# Fitting a minibinder to a PTS subunit IIA, replacement by replacement

The surface this binder covers spans two helices of the target and the loop between them. Exposed hydrophobic side chains sit among polar ones on the helices, while the loop carries a run of glutamates. The target is the PTS lactose/cellobiose transporter subunit IIA from Erysipelotrichales, and the binder has 93 residues.

Target sequence: METYNDRKTEMIHASMQMISHCGEADKRIHEALKKANQDNFTGIEGLLKEAKEFLNQAHLAQSHIIQTSIEQEEEITLLLFHHAQDIYMTKNTELITAEHLVNLYKKICAVKEACLR

Starting binder: SRERFLRGVKRVVKKATPKAARLLLRVVKMAAFDEDLLQDIVNVFKDVIDNASLKKAKKLLNMLIYIVSNNPIPQPEIVDLVERAIDRIKELS

This is the structural model for those sequences.
Amino acid sequence: METYNDRKTEMIHASMQMISHCGEADKRIHEALKKANQDNFTGIEGLLKEAKEFLNQAHLAQSHIIQTSIEQEEEITLLLFHHAQDIYMTKNTELITAEHLVNLYKKICAVKEACLR
Amino acid sequence: SRERFLRGVKRVVKKATPKAARLLLRVVKMAAFDEDLLQDIVNVFKDVIDNASLKKAKKLLNMLIYIVSNNPIPQPEIVDLVERAIDRIKELS
């Protein structure tokens, strides 16, 4: 049916947007951690902020799909969409962990500097 | 709007069917890292649980177990709803 095919296409596109935004966030998270591991903290706050903004975009990309499904009381069965949601959740958790790890790297760096005096 | 969405969520929660559980899992995953939306979703569940009959409370418990069991990163507020449903069942038993 034409309306069904349009909705499936819409869900596929939303899923691909979510995955793409999560990938952009992932790149920034890993760059920030790599820099922190090398005691280079310049620009890390900006990278983590960009990662958060990409994850907010992933949140928004799924919003219309879910709101429509709630209004129509219709299950979302597309496995690609389910997968995209799990990626989204994983990358949000990764960002939270990365924020803590960066702070740990800063503390370690500060202790090393204090010990050299 | 947020209000219209939450009214829809409440209708689906009240159904307490396996299909409702599968749809609400999508909602809970979307809201997992949006604190304000998550709290609003949790409050909808609380309201429905607190006004449920014994039969409905048992269906709500089954639905919540499904949601927690299939969520890779369940938020504590969602996990706590399982206990709330158990407590409602005990109250009515």

All structures and binding effects here are computed predictions, not measurements from the lab. Each design is built on the running best, initially the starting binder, and compared with it.

## 1. V9Y/R11K/M30Y

Predicted affinity following V9Y/R11K/M30Y turns out lower. In the starting binder, V9 rests on the target's I70, R11 forms a salt bridge with its E73, and M30 lies against its Q62, S63 and I66. The variant has no reliable pose. Two bulky rings may crowd the interface, but no single replacement can be blamed.

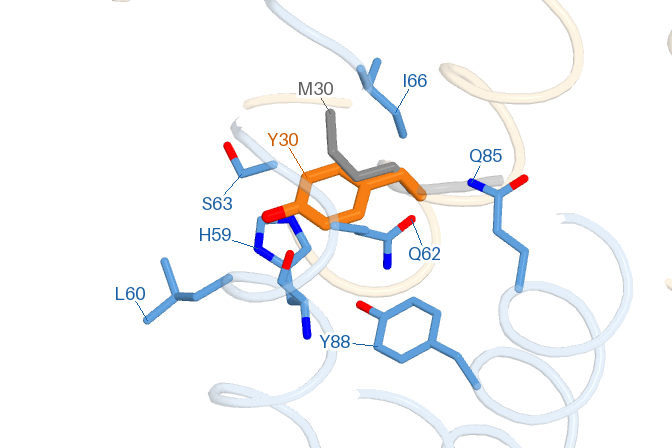
M30Y overlaid on the earlier pose near H59, Q62, S63 and I66, with the old side chain gray, the new one orange and target residues blue. Each close-up shows one of several predicted models, with close polar atoms joined by dashes; some don't hold up in repeat predictions, and the text doesn't count them.

## 2. R26Q/M30Y/I73V

The R26Q/M30Y/I73V variant is predicted to engage the target about as strongly as the running best, which stays. On the second helix, Q26 loses arginine's packing against the target's I66 and F81 but hydrogen-bonds to its H82 and the backbone of I76. Y30 adds a hydrogen bond to target S63, and the loop's V73 still touches target M89. Gains and losses may cancel. Tyrosine at 30 can evidently fit.

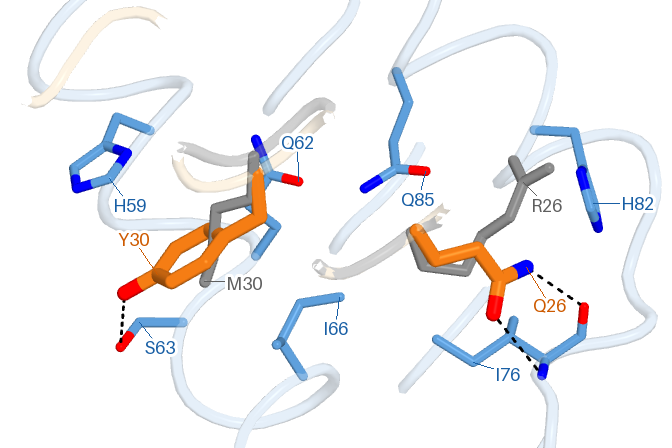
M30Y and R26Q with target residues H59, S63, I76, H82 and Q85.

## 3. R26H/K29R/M30Y

Seemingly, the R26H/K29R/M30Y variant's modelled affinity is about the same as that of the running best, so it is set aside. H26 packs against the target's I76, F81 and Q85, but no longer its I66 or H82. R29 preserves the salt bridge to target D86 and reaches the backbone of H82, while Y30 again bonds to target S63. The contacts shift without a clear net benefit.

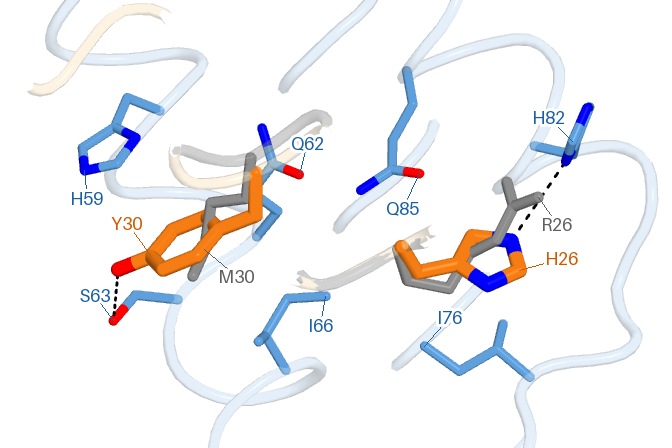
R26H and M30Y beside the target's H59, S63, I76, H82 and Q85.

## 4. R11A/R22W/K29Y

Following R11A/R22W/K29Y, the predicted complex is far less stable. The binder's R11, R22 and K29 had formed salt bridges with the target's E73, E75 and D86, respectively. All three positive charges are gone, and no dependable pose emerges. This acidic surface probably needs some opposing charge, though the new rings could also be obstructive.

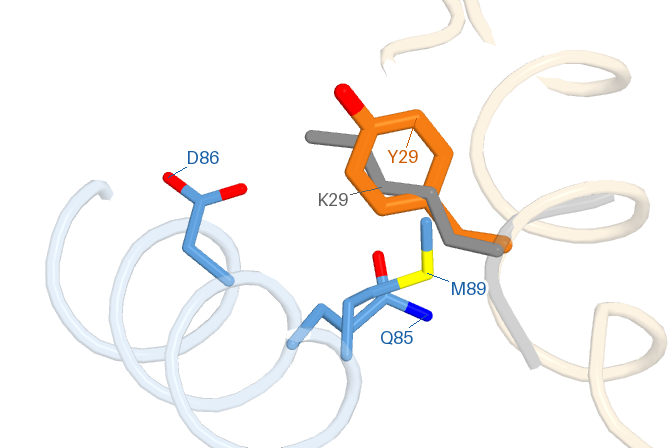
K29Y next to target residues Q85, D86 and M89.

## 5. R26D/M30H/P72I

For R26D/M30H/P72I, the computed verdict is a large loss, with the binder's placement left uncertain. Aspartate is much shorter than R26 and could bring negative charge near the target's D86. Histidine offers a more polar surface than M30 to target I66, and isoleucine removes a rigid loop proline that touched target M89. Any of these could contribute.

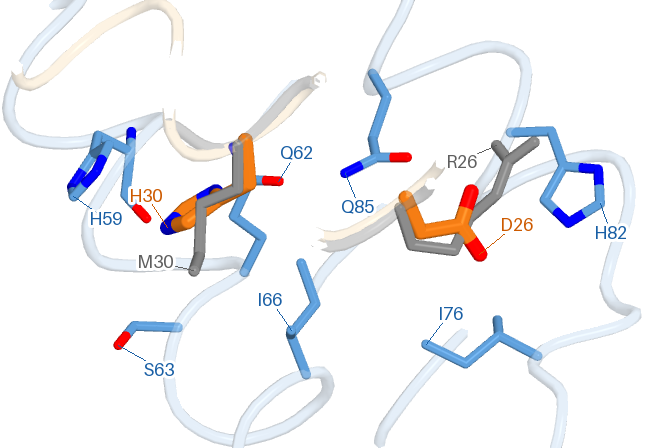
R26D and M30H superimposed on the earlier pose, near target H59, I66, H82 and Q85.

## 6. K15H/V27D/M30H

Against the running best, K15H/V27D/M30H loses heavily on predicted affinity and yields no trustworthy pose. The binder's K15 had paired with target E73, while V27 and M30 shared target I66, with V27 also covering I70. Burying an aspartate against two isoleucines should be costly, which makes V27D a suspect, although both histidines arrive with it.

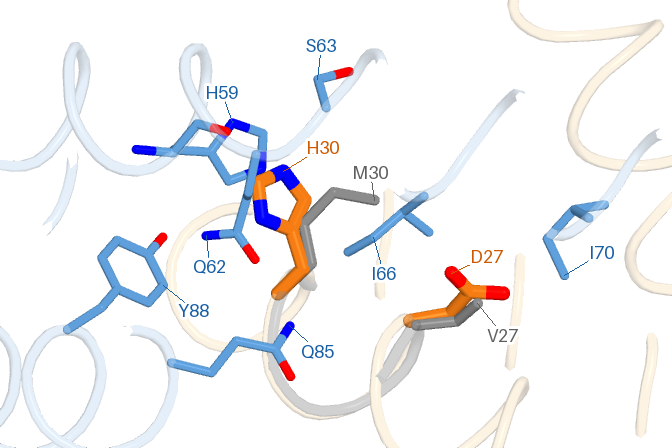
M30H and V27D placed on the earlier pose, facing target H59, S63, I66 and I70.

## 7. M30W

Modelled affinity following M30W turns out higher. Tryptophan keeps methionine's packing against the target's Q62, S63 and I66, along with the bond from its own backbone to target H59. It also packs against H59 and adds hydrogen bonds to that residue's backbone and to S63.

A broad ring system with a hydrogen-bond donor seems to suit this partly polar patch. Tyrosine made many of the same contacts, but lacked the bond to the H59 backbone and was never tried alone. M30W joins the running best.

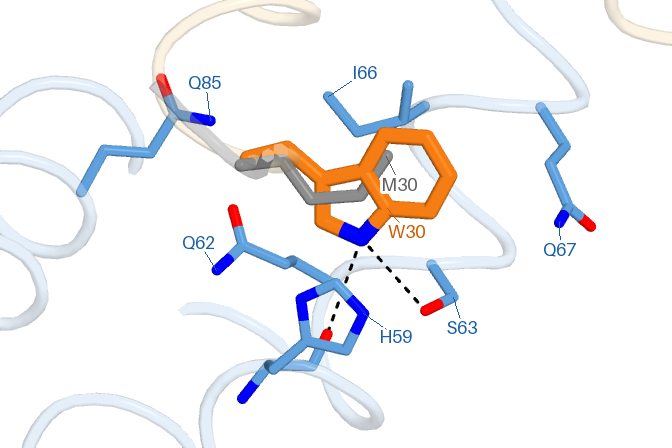
M30W among the target's H59, Q62, S63 and I66.

## 8. D34E

The D34E variant is expected to bind about as strongly as the running best and is not kept. In the binder's loop, D34 only grazes target H59. The longer glutamate packs against it, and the binder's W30 gains another hydrogen bond there. The extra contact may be too exposed to matter much.

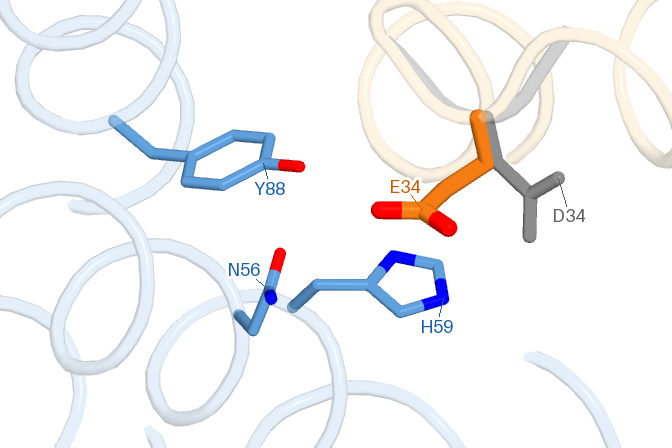
D34E near target residues N56, H59 and Y88.

## 9. G8L/W30I/I73N

The G8L/W30I/I73N variant's computed affinity appears far below that of the running best, and its pose is unresolved. Leucine adds bulk where G8 just brushed target I70. Isoleucine at 30 has neither tryptophan's breadth nor its side-chain donor, and N73 puts a polar group where the binder met target M89. Losing W30 plausibly accounts for part of the drop.

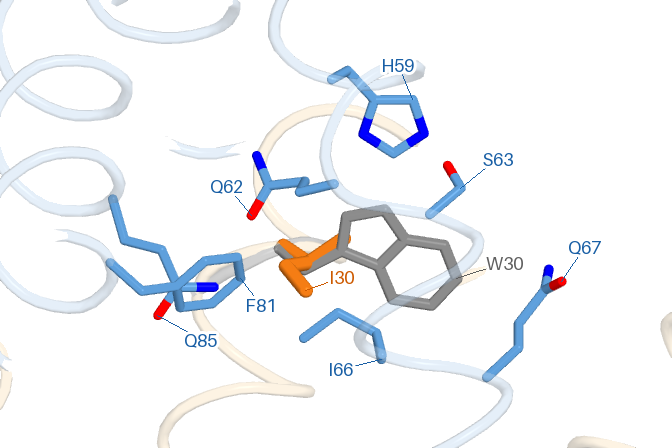
W30I mapped onto the earlier pose beside target H59, Q62, S63 and I66.

## 10. V12N/V27F/D34E

Following V12N/V27F/D34E, the modelled complex is much less stable, with no convincing binding arrangement. D34E was neutral alone, so suspicion falls on the other two. The binder's V12 had leaned on target E73, and V27 on target I66 and I70. Phenylalanine is hydrophobic but may be too large for valine's space.

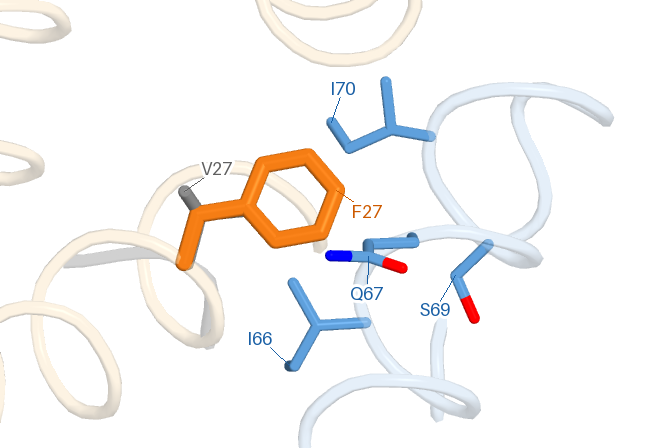
V27F laid over the earlier pose at target I66, Q67, S69 and I70.

## 11. K15E/F33Y/I73W

The predicted verdict on K15E/F33Y/I73W is a loss. E15 swaps a salt bridge with target E73 for a nearby like charge. Y33 gains contact with the target's Y88 and a hydrogen bond to its M89 backbone, but loses I96. W73 spreads from target M89 to T90. Repulsion may outweigh these additions, though the rings are not tested separately.

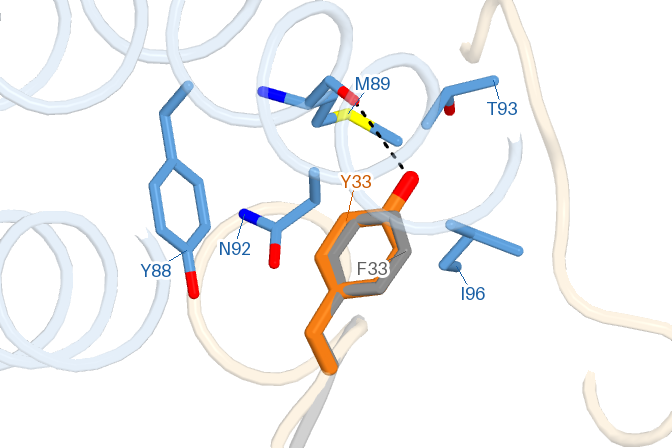
F33Y with the target's Y88, M89, N92 and I96.

## 12. R26H

Against the running best, R26H roughly ties on predicted affinity and is not adopted here. Like arginine in this background, histidine packs against the target's I76, H82 and Q85 and hydrogen-bonds to Q85. It adds a bond to H82, while the binder's L23 loses contact with target I70. Position 26 apparently needs neither arginine's length nor its fixed charge.

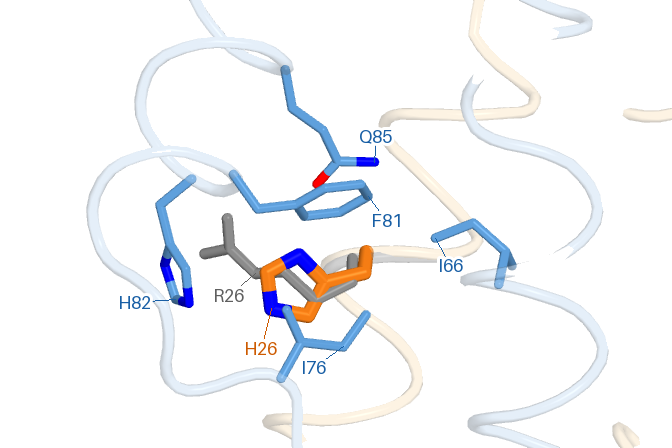
R26H beside target residues I76, H82 and Q85.

## 13. K19Y/R22K/L24M

Computed affinity following K19Y/R22K/L24M comes out lower. Where K19 touched target E75, Y19 packs along E73, E74 and E75 and hydrogen-bonds to their backbone. K22 retains the salt bridge to E75, and M24, like leucine, only skims target I70.

However, the binder's V12 loses target E73, and its L23 loses E74 and E75. The new contacts may come at the neighbours' expense, and there is less positive charge facing the acidic loop.

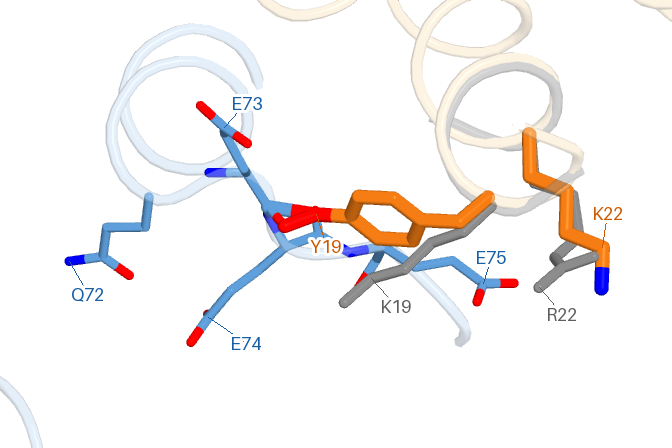
K19Y and R22K along the target's E73, E74 and E75.

## 14. I65K/I73L/E91K

The I65K/I73L/E91K variant is predicted to engage the target more strongly than the running best, and all three replacements are carried forward. Positions 65 and 91, on the binder's fourth and fifth helices, make no lasting target contact before or after. L73 touches target M89 as isoleucine did, and the binder's V12 now reaches target I70. Added positive charge might help at a distance, but the contacts explain little of the gain.

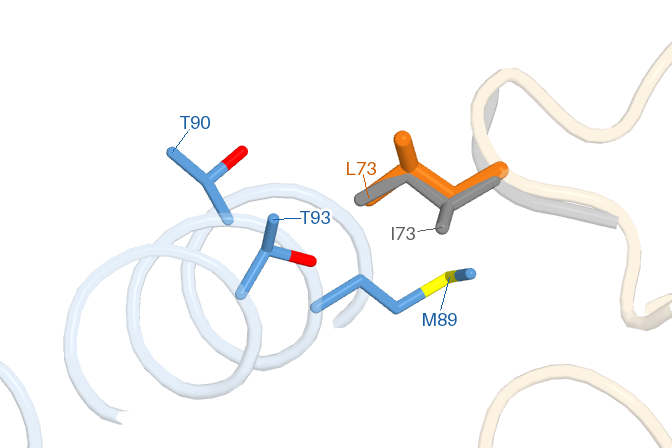
I73L near target residues M89, T90 and T93.

## 15. K14E/R26H/I86R

The K14E/R26H/I86R variant's modelled affinity appears far higher than that of the running best, and all three replacements are kept. H26 again adds a hydrogen bond to target H82. The binder's K19 bonds to the backbone of target E73 and its A32 meets target M89, while L23 loses target I70.

Neither binder position 14 nor 86 has a steady target contact, old or new, and R26H alone was neutral earlier. The contacts do not account for so large a gain, which could involve the binder's own fold.

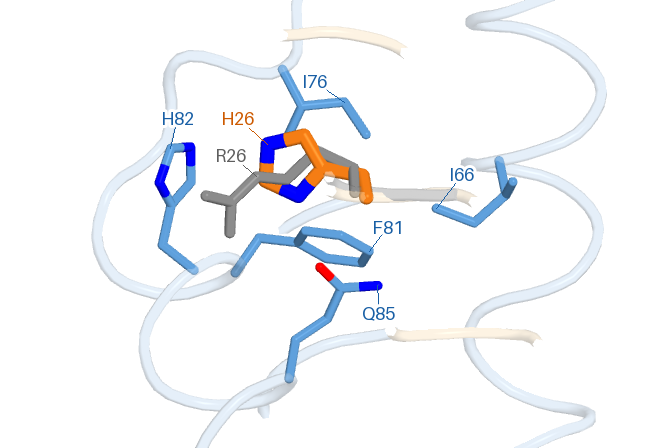
R26H with the target's I76, F81, H82 and Q85.

## 16. K15S

Following K15S, the predicted complex is about equally stable, so lysine stays. K15 packs against target E73 and forms a salt bridge with it, whereas serine makes no persistent contact. That bridge seems dispensable, perhaps because the binder's R11 also pairs with E73.

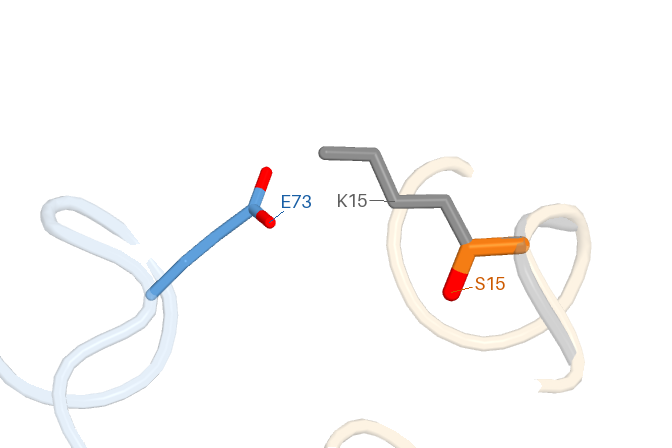
K15S opposite target residue E73.

## What this target wants

The best design overall is design 15, which carries K14E/R26H/M30W/I65K/I73L/I86R/E91K. It has a confidently modelled interface and is predicted to bind far better than the starting binder.

Final binder: SRERFLRGVKRVVEKATPKAARLLLHVVKWAAFDEDLLQDIVNVFKDVIDNASLKKAKKLLNMLKYIVSNNPLPQPEIVDLVERARDRIKKLS

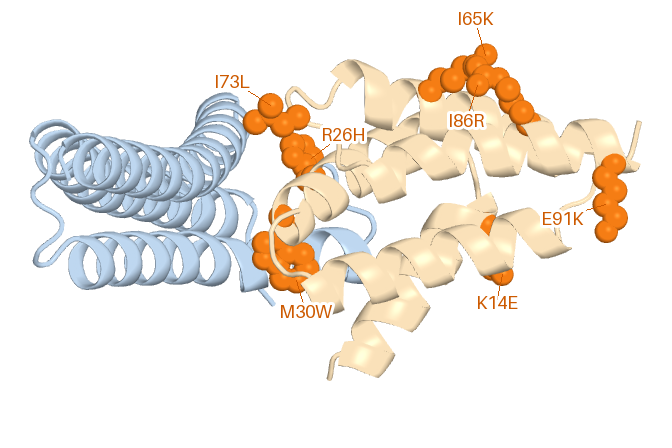
The final complex, with the target pale blue, the binder pale orange and side chains that differ from the start as orange spheres.

The predictions favor tryptophan at binder position 30, packing and hydrogen-bonding around the target's H59, Q62, S63 and I66. It is the only replacement to give a gain alone. Nearby, the binder's F5, V9, V12 and V27 form a hydrophobic cover over target I66 and I70, while A32, F33 and L73 gather around target M89.

At binder position 26, the models accept histidine, glutamine or arginine, all able to hydrogen-bond around target H82 and Q85. They also favor basic residues facing the target's acids: R4 at E71, R11 at E73, K19 and R22 at E75, and K29 at D86. K15 can give way to serine.

The things to avoid are less certain, because they come from combined replacements. The predictions discourage charge or bulk at binder position 27, histidine or isoleucine at 30, acids at 15 or 26, and removing several salt bridges at once. Nor do they reliably reward extra contacts: the largest gain includes two replacements with no steady contact with the target.